# Mutating an antibody Fv against a DUF3892 domain-containing protein

The target, a DUF3892 domain-containing protein from Paenibacillus xerothermodurans: MGPHTVNPNKAIIRAVHYDNGAIGAVQFQNGAVADIAHAIGMAEAGMIEDVNTGRNREGQKTLRSYPDGDPSNNLSNLPRF

The starting antibody Fv: VH: EVQLVESGAEVVKPGASVKMSCKASGYTFTLYAIHWIKQTPGQGLEWIGAIFPYLDFISYTQKFKVKATLTSDKSSSTAYMQLSSLTSEDSAVYFCARLEITDDEALQYWGQGTSVTVSS VL: DIVMTQSPASLTVSLGQRATISCRASKSLRKSKRNFLHWYQQRPGQPPKLLIYLASKLESGVPARFNGSGSGTDFTLNIHPVEEEDAATYYCQHNLSSAWTFGSGTKLEIK

Computed backbone of the complex, before any changes:
């Protein structure tokens, strides 16, 4: 996994908590934890590196990796907690 | 209905500080960032930064990182901006704004603006 | 940081004619097939009002005479036919990076 250029105004997710197969919370590199609703709000504000929001088939917002072709920043590849 | 109501106009002396407020209502305050925008008379709009109240995560434009301090009070659903070491260049209208809920596209909700006049 | 360049700085247009306002970004604003470029209208004494989001989508309640187009680095706002109430300053804005930037503005006057 190669180094990423760090954006000084963005948080970095280091671990993900899954609840029934879907992301329920994320942990940032500073140790702070946000549930999915707050993580989505933070991502929409542009405050999280390498993530985007989308909608599932039920129209609900979800957090997902940007499709940039770098599998090292894929949320599914992060440690789980 | 989402509303952002800003504090009243300020006339202040050079070298002083000013703290303005943006009271939010009609939504869950911790779920959205509050953005701050400066408008100089006859000039364009400048994004100052934003605060996400849940974690007090703050992002600043580099130009404003020393000038502005963003805070929030979850119990009153109010965001604050303090401007320090005021000069005439800080005379402006300052807006708070929030994104629309449907997607992270644009600043849909704006406060009415706080006018700051730095006068000697 | 992404630099936003608007032109012209001002224009005067006769009632019923077309106003064309240009916005250029120093880097592409296109990501995941979306253009993160928005247009705002500001009448004197009022806060900015969102007109167009994601380059071309009309905000609810905005008249169809407003049209946004463009992709990547070059974007255009067209107003046709221009009406008296359109006298205002127009700003483009991007939210692609953490440092969100507005264009310098275009003042539209009606003669």
């Amino acid at each position: 996994m190669g180094p990423h250029t760090v954006n000084p105004n963005k948080a970095i997710i280091r671990a993900v908590h899954y609840d029934n197969g879907a992301i329920g919370a994320v942990q940032f590199q500073n140790g702070a934890v946000a549930d999915i609703a707050h993580a989505i709000g933070m991502a929409e504000a542009g405050m999280i590196e390498d993530v985007n929001t989308g909608r599932n088939r039920e129209g609900q917002k979800t957090l997902r990796s940007y499709p940039d072709g770098d599998p090292s920043n894929n949320l599914s590849n992060l440690p789980r907690f | 209905e989402v509303q952002l109501v800003e504090s009243g106009a300020e006339v202040v002396k050079p070298g002083a500080s000013v703290k303005m407020s943006c009271k939010a209502s009609g939504y869950t305050f911790t779920l959205y960032a509050i953005h701050w925008i400066k408008q100089t008379p006859g000039q364009g709009l400048e994004w100052i930064g934003a605060i996400f109240p849940y974690l007090d995560f703050i992002s600043y434009t580099q130009k404003f990182k020393v000038k502005a301090t963003l805070t929030s009070d979850k119990s009153s659903s109010t965001a604050y901006m303090q401007l320090s070491s005021l000069t005439s260049e800080d005379s402006a209208v300052y807006f708070c704004a929030r994104l629309e809920i449907t997607d992270d596209e644009a600043l849909q909700y704006w406060g009415q603006g706080t006018s700051v006049t730095v006068s000697s | 940081d992404i630099v936003m360049t608007q032109s012209p700085a001002s224009l005067t247009v006769s009632l019923g004619q077309r106003a064309t306002i240009s916005c250029r970004a120093s880097k592409s604003l296109r990501k995941s097939k979306r253009n993160f470029l928005h247009w705002y209208q500001q009448r004197p004494g009022q806060p900015p009002k969102l007109l167009i989001y994601l380059a071309s989508k009309l905000e609810s309640g905005v008249p169809a005479r407003f049209n946004g187009s463009g992709s990547g680095t070059d974007f255009t706002l067209n107003i046709h036919p221009v009406e008296e109430e359109d006298a205002a300053t127009y700003y483009c804005q991007h939210n692609l990076s953490s440092a969100w930037t507005f264009g310098s503005g275009t003042k539209l006057e009606i003669k």

Numbering runs sequentially along each chain. Residues labelled VH or VL belong to the binder, and all others to the target. All structures and binding effects described here were computed, not measured in a laboratory.

The site centred on a target helix bearing Ala37, His38, Gly41, Met42, Glu44 and Ala45. Around it lay strand residues such as Phe28, Ala32, Ala34, Asn52, Arg55 and Lys61, and loop residues including Asn9, Lys10, Ala11, Met47 and Tyr66. Initially, CDR-H1 and CDR-H2 covered the His38 side, CDR-H3 faced Glu44, Arg55 and Lys61, and VL reached Asn7, Tyr66 and Pro67.

Each step mutated the template, meaning the best design so far, and was compared with it.

## Step 1: VH E105Y

Computationally, the binder carrying VH E105Y bound more favorably than the starting design, and it became the template. Neither glutamate nor tyrosine made steady target contact from this CDR-H3 position, so the contacts do not explain the gain. Removing a charge from an acidic loop may have acted indirectly.

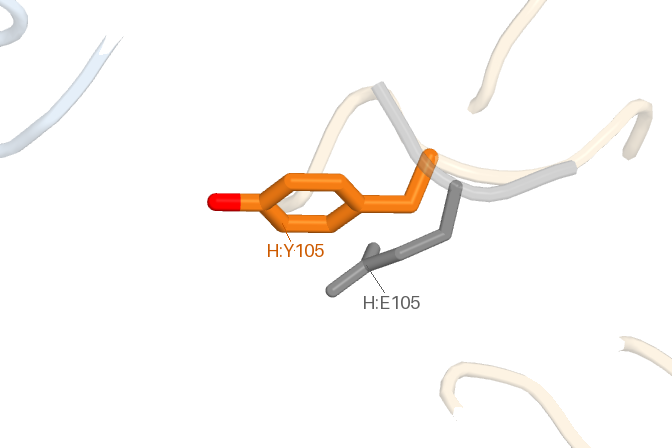
VH E105Y, with no target residue close enough to draw; close-ups show old side chains gray, new ones orange and target residues blue. Here and below, any dashes link polar atoms that lie close in one sampled model; the text follows the consensus of the predictions, so the two can differ.

## Step 2: VH F57L

For the VH F57L variant, predicted affinity declined sharply. VH Phe57, in CDR-H2, had packed against Asn9, Lys10, Ala11, Met42 and Met47, whereas the leucine variant could not be placed reliably. Leucine is also hydrophobic, so the ring's size and flat shape probably mattered for bridging the target's loops and helix.

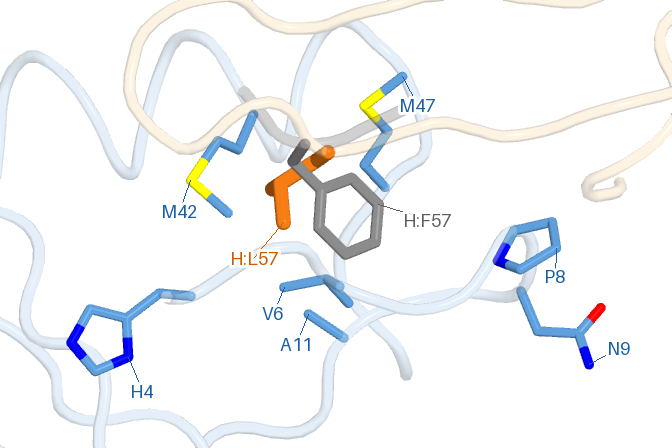
VH F57L near Asn9, Ala11, Met42 and Met47.

## Step 3: VH H35M/Y54T

Next came VH H35M/Y54T, and modelled affinity worsened greatly. VH His35 in CDR-H1 had only grazed Ala45, while VH Tyr54 in CDR-H2 had rested on Ala34 and His38. The variant's placement was uncertain. Threonine may be too short to replace the ring, although the methionine could also have disturbed the antibody's own packing.

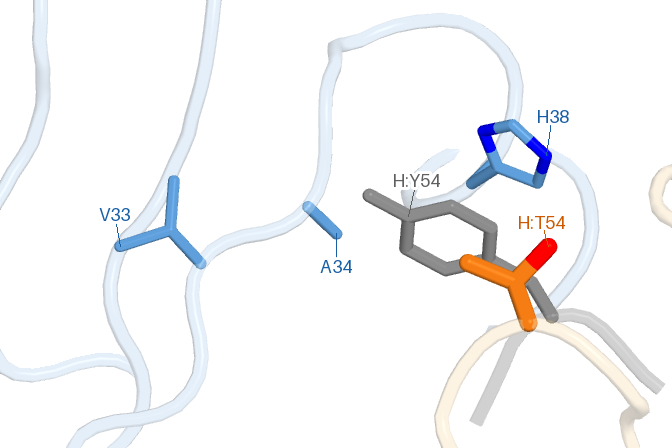
VH Y54T near Val33, Ala34 and His38.

## Step 4: VH F52R/I58L/T102S

Engineered into the template, VH F52R/I58L/T102S severely loosened predicted binding. VH Phe52 in CDR-H2 had covered His38, Gly41, Met42 and Met47. VH Ile58 had merely brushed Pro8 and Asn9, and VH Thr102 likewise Arg55 and Lys61. No dependable complex emerged. A charge on that largely nonpolar patch is the likeliest cause, though it was not tested alone.

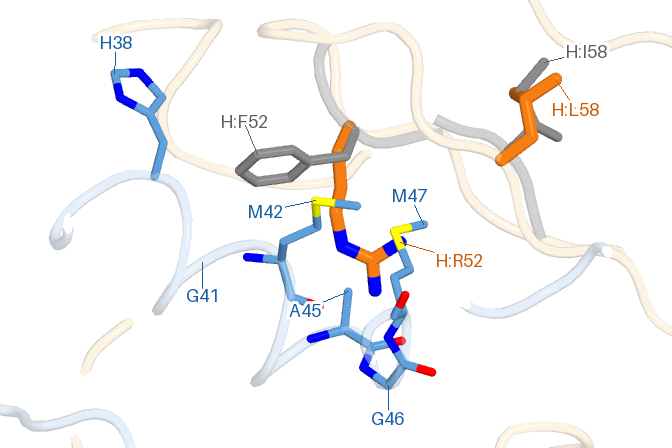
VH F52R/I58L laid onto the template's pose, near His38, Gly41, Met42 and Met47.

## Step 5: VH A50L/Y54K/I58V

The model estimated that VH A50L/Y54K/I58V greatly diminished binding, leaving the orientation unresolved. In CDR-H2, VH Ala50 had sat at the edge of Met47, and VH Ile58 beside Pro8 and Asn9. Lysine took away the VH Tyr54 ring again, and leucine may have crowded the alanine's small space. Their effects could not be separated.

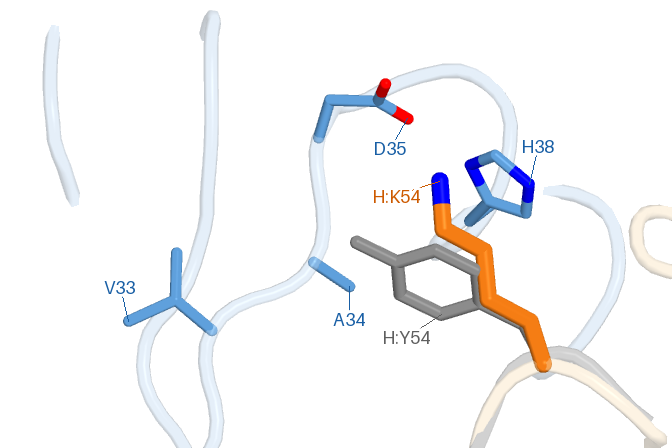
VH Y54K laid onto the template's pose, near Ala34, Asp35 and His38.

## Step 6: VH L31Q

Against the target, the VH L31Q form was predicted to perform far worse than the template. VH Leu31 in CDR-H1 had packed against Ala37 and His38, and with glutamine there was no trustworthy binding geometry. The two side chains are similar in size, which suggests that this part of the helix prefers nonpolar cover to an amide.

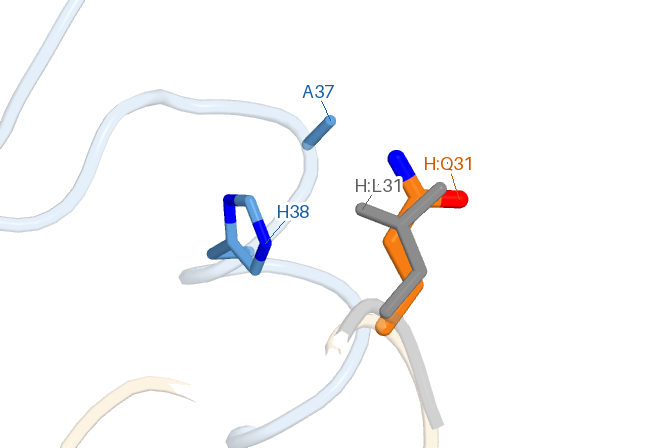
VH L31Q near Ala37 and His38.

## Step 7: VH F52I

In the calculations, the binder carrying VH F52I compared very unfavorably with the template and found no convincing placement. This single mutation showed that hydrophobicity was not enough here. Gly41 has no side chain, so a flat ring can lie close to the helix while reaching His38, Met42 and Met47. Branched isoleucine probably could not.

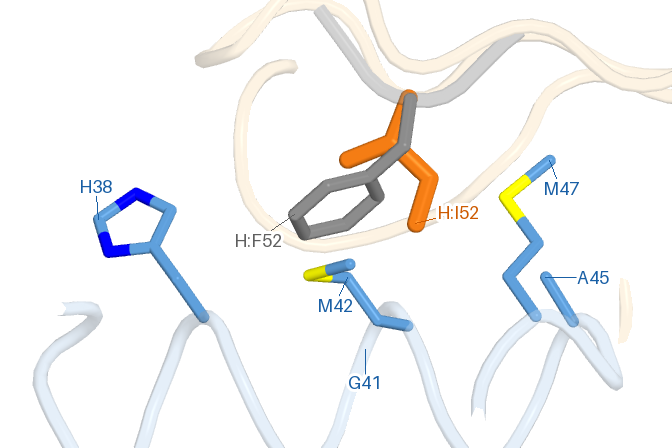
VH F52I near His38, Gly41, Met42 and Met47.

## Step 8: VH Y32F/I51D

With VH Y32F/I51D, computed affinity fell steeply, and the complex became uncertain. VH Tyr32 had only skimmed Lys61, and VH Ile51 had skimmed Met47, so lost contacts explain little. The isoleucine preceding CDR-H2's tip usually points into the antibody, where aspartate might unsettle the loop. An effect of the missing tyrosine hydroxyl cannot be excluded.

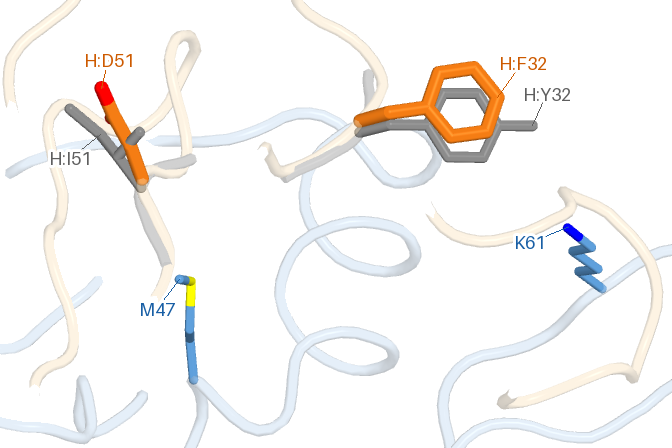
VH Y32F/I51D laid onto the template's pose, near Met47 and Lys61.

## Step 9: VH A33L/F52E

VH A33L/F52E followed, and predicted affinity was much worse, with no reliable arrangement of the partners. Glutamate replaced the ring that had covered Gly41 and the methionines, presumably a poor place for a carboxylate. VH Ala33 in CDR-H1 had lightly touched Ala45 and Met47, so the bulkier leucine may have contributed too.

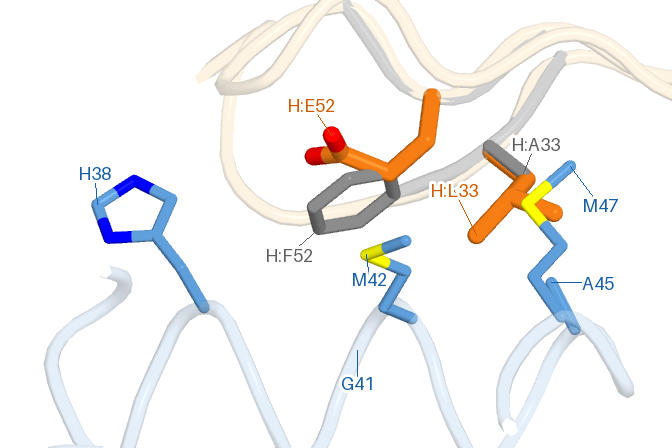
VH A33L/F52E laid onto the template's pose, near Gly41, Met42, Ala45 and Met47.

## Step 10: VH L31F/I58T and VL S32D

Introduced together, VH L31F/I58T and VL S32D roughly preserved modelled binding, and the template stayed unchanged. VH Phe31 packed on His38 but lacked leucine's contact with Ala37, while VH Thr58 only grazed Asn9. In CDR-L1, VL Ser32 had brushed Asn52 and Pro67; the aspartate hydrogen-bonded to Asn52 and packed against Pro67. Gains and losses may have cancelled, but a ring was evidently tolerated at VH position 31.

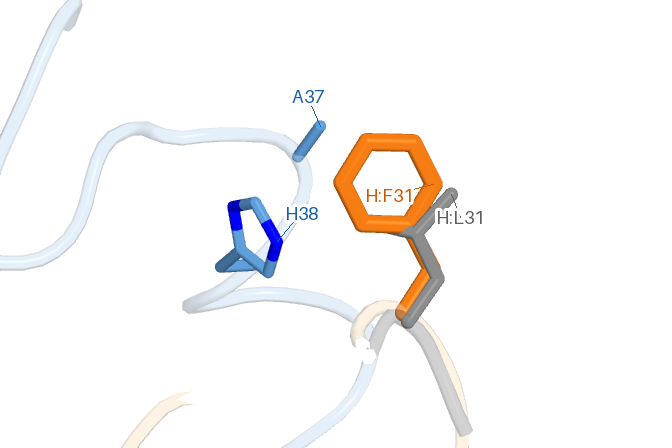
VH L31F near Ala37 and His38.

## Step 11: VH Y54R/D103G

By the model's estimate, VH Y54R/D103G weakened binding drastically and left no credible complex. Arginine replaced the ring on Ala34 and His38. VH Asp103 had formed a salt bridge with Arg55 in the starting design but scarcely reached it in the template, so glycine removed little contact, though it may have made CDR-H3 more flexible.

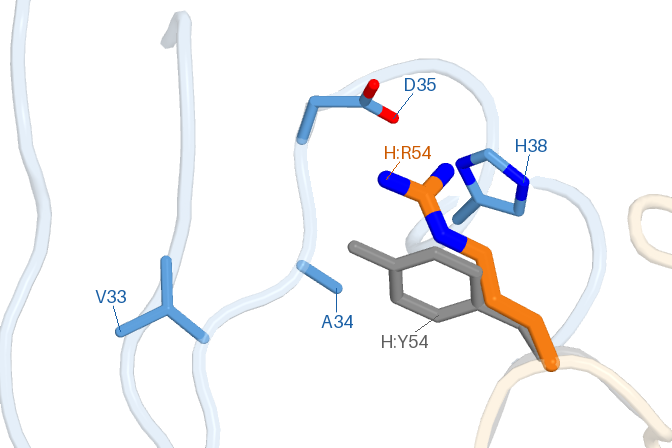
VH Y54R laid onto the template's pose, near Ala34, Asp35 and His38.

## Step 12: VH Y54R

The VH Y54R form was predicted to perform far worse than the template, again without a settled orientation. The arginine alone was therefore enough to account for the preceding result. Threonine, lysine and arginine had now all accompanied large losses here, suggesting that Ala34 and His38 suit an aromatic face better than a short polar or long charged side chain.

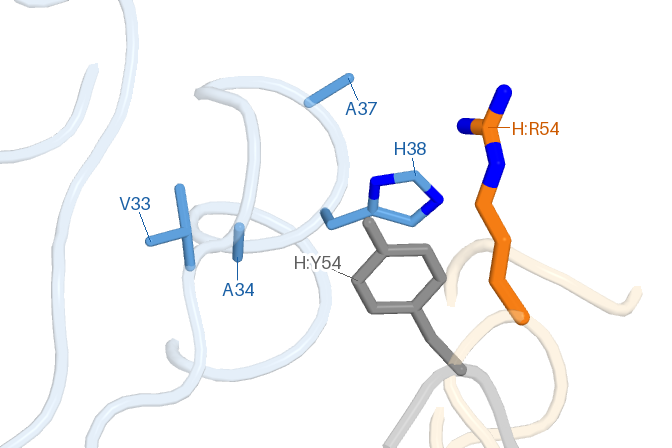
VH Y54R near Ala34, Ala37 and His38.

## Step 13: VH F52L/D103E

Computationally, the binder carrying VH F52L/D103E bound far less favorably than the template and could not be positioned with confidence. The CDR-H3 mutation kept the negative charge at a marginal contact with Arg55. Leucine is the stronger suspect, since like isoleucine it lacks the flat surface that VH Phe52 had laid over the helix.

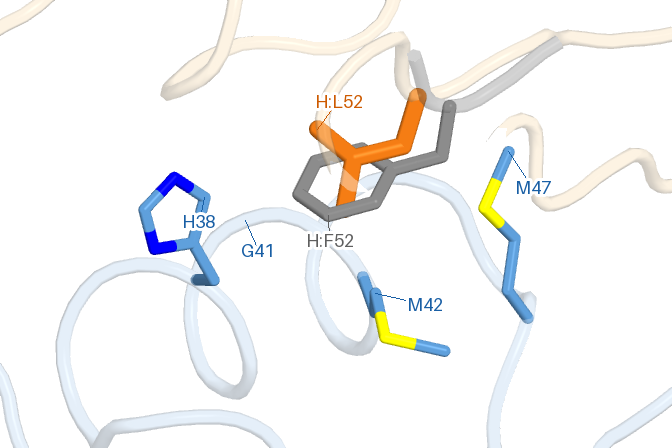
VH F52L near His38, Gly41, Met42 and Met47.

## Step 14: VH S59W/D104W

For VH S59W/D104W, expected affinity dropped heavily. VH Ser59 in CDR-H2 had nestled against Asn9, and VH Asp104 in CDR-H3 had just reached Glu44. No well-defined complex remained. Either tryptophan may have been too large for its space, a reminder that aromatic bulk helps only where it fits.

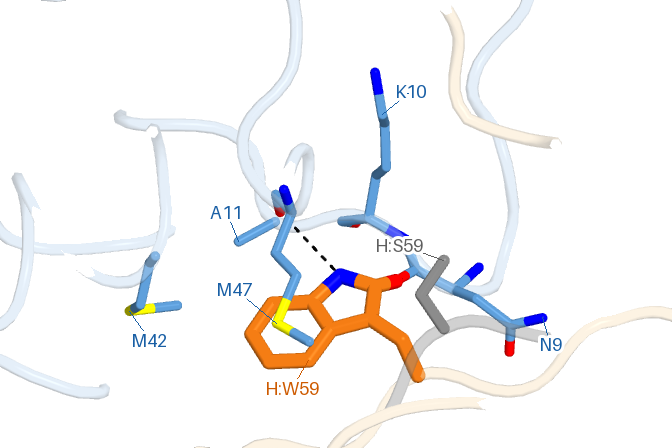
VH S59W near Asn9, Lys10 and Ala11.

## Step 15: VH L31E/T102E/D104H

After VH L31E/T102E/D104H, predicted affinity worsened markedly, and the binding mode was unclear. A charge replaced leucine over Ala37 and His38, which would fit the earlier loss with glutamine. The CDR-H3 mutations altered light contacts, those of VH Thr102 with Arg55 and Lys61 and of VH Asp104 with Glu44. Their share of the loss is unknown.

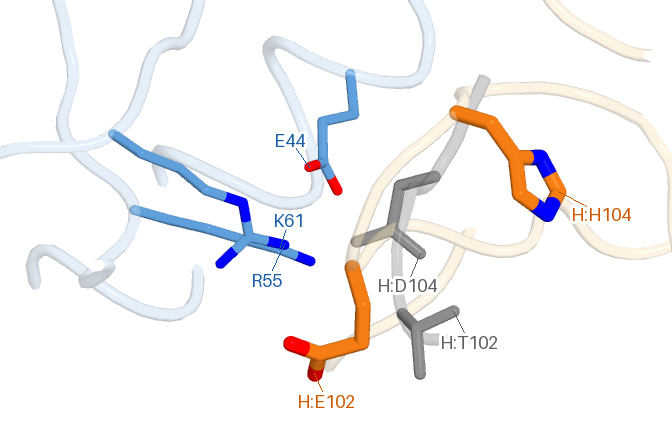
VH T102E/D104H laid onto the template's pose, near Glu44, Arg55 and Lys61.

## Step 16: VH L31P

Built into the template, VH L31P greatly loosened computed binding and gave no dependable placement. Proline is nonpolar, but its side chain folds back onto its own backbone. It probably could not reach across Ala37 and His38 as leucine had, and it may also have distorted CDR-H1.

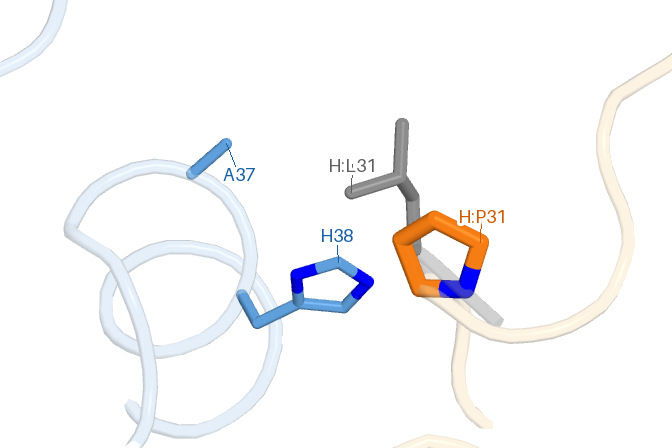
VH L31P laid onto the template's pose, near Ala37 and His38.

## Step 17: VH I101Q and VL S98I

The model estimated that VH I101Q with VL S98I boosted binding, and this variant became the template. In CDR-H3, VH Ile101 had only grazed Lys61, whereas VH Gln101 made a backbone hydrogen bond to it, as isoleucine had in the starting design. That points to loop positioning more than to the glutamine amide. In CDR-L3, VL Ser98 had brushed Lys10, and the larger isoleucine packed against Asn9. Either mutation, or both, could have produced the gain.

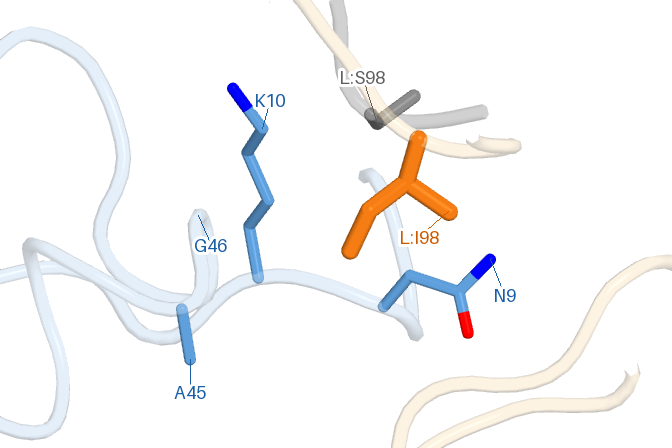
VL S98I near Asn9, Lys10, Ala45 and Gly46.

## Step 18: VH L31Y and VL K31R/S32D

The form with VH L31Y and VL K31R/S32D was predicted to outperform the template, and replaced it. VH Tyr31 kept leucine's packing on Ala37 and His38, now through a ring. In CDR-L1, VL Arg31 retained lysine's packing on Tyr66 and added a hydrogen bond to Asn52, chemistry that suits a guanidinium group. VL Ser32 had skimmed Asn52, Tyr66 and Pro67, but the aspartate made no steady contact, unlike in step 10. The contacts favor tyrosine and arginine as explanations, though neither was isolated.

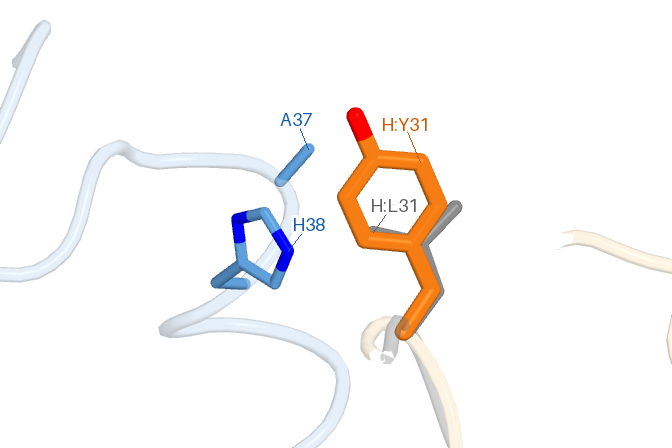
VH L31Y near Ala37 and His38.

## The resulting design

The best design overall carried VH L31Y/I101Q/E105Y and VL K31R/S32D/S98I: VH: EVQLVESGAEVVKPGASVKMSCKASGYTFTYYAIHWIKQTPGQGLEWIGAIFPYLDFISYTQKFKVKATLTSDKSSSTAYMQLSSLTSEDSAVYFCARLEQTDDYALQYWGQGTSVTVSS VL: DIVMTQSPASLTVSLGQRATISCRASKSLRRDKRNFLHWYQQRPGQPPKLLIYLASKLESGVPARFNGSGSGTDFTLNIHPVEEEDAATYYCQHNLSIAWTFGSGTKLEIK

It was predicted to bind far better than the starting Fv, with a confidently modelled interface.

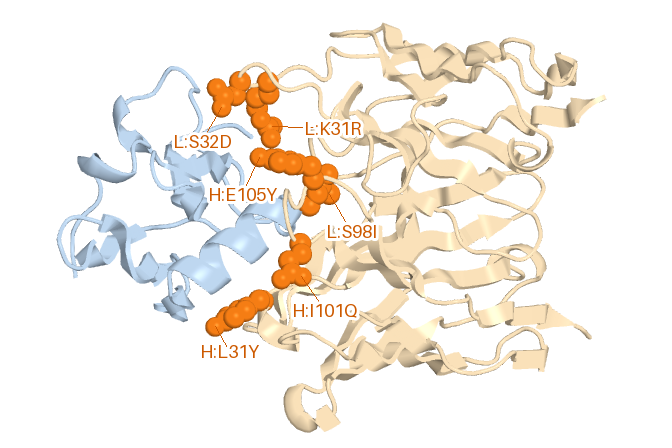
The whole final complex, with the target pale blue, the binder pale orange and side chains that differ from the start as orange spheres.

## What this target wants from a binder

The predictions favor an aromatic core in CDR-H2: VH Phe52 over His38, Gly41, Met42 and Met47, VH Tyr54 on Ala34 and His38, and VH Phe57 between the Asn9 loop and the methionines. Every variant replacing one of these rings was predicted to bind far worse, although other aromatics went untested. VH position 31 appears to need a substantial nonpolar or aromatic surface against Ala37 and His38. The best design also kept VH Leu55 on Phe28 and Ala32, and the hydrogen bond from VH Thr30 to His38; neither residue was varied.

The modelled gains came around this core, mostly in combinations. At Asn9, the best design offered packing from VL Ile98 and hydrogen bonds from the small VH Ser59 and the VH Tyr60 backbone. CDR-H3 made backbone hydrogen bonds through VH Gln101 to Lys61 and VH Thr102 to Arg55, while VH Asp104 formed a salt bridge with Lys61 despite lying near the like-charged Glu44. VL Arg31 engaged Asn52 and Tyr66, and tyrosine was favored over glutamate at VH position 105 without steady contact.

The predictions argue against aliphatic or charged substitutes for the core rings, and against glutamine or proline at VH position 31. Less certainly, because these changes were never made alone, they discourage glutamate there, aspartate at VH position 51, and extra bulk at VH positions 33, 50, 59 and 104.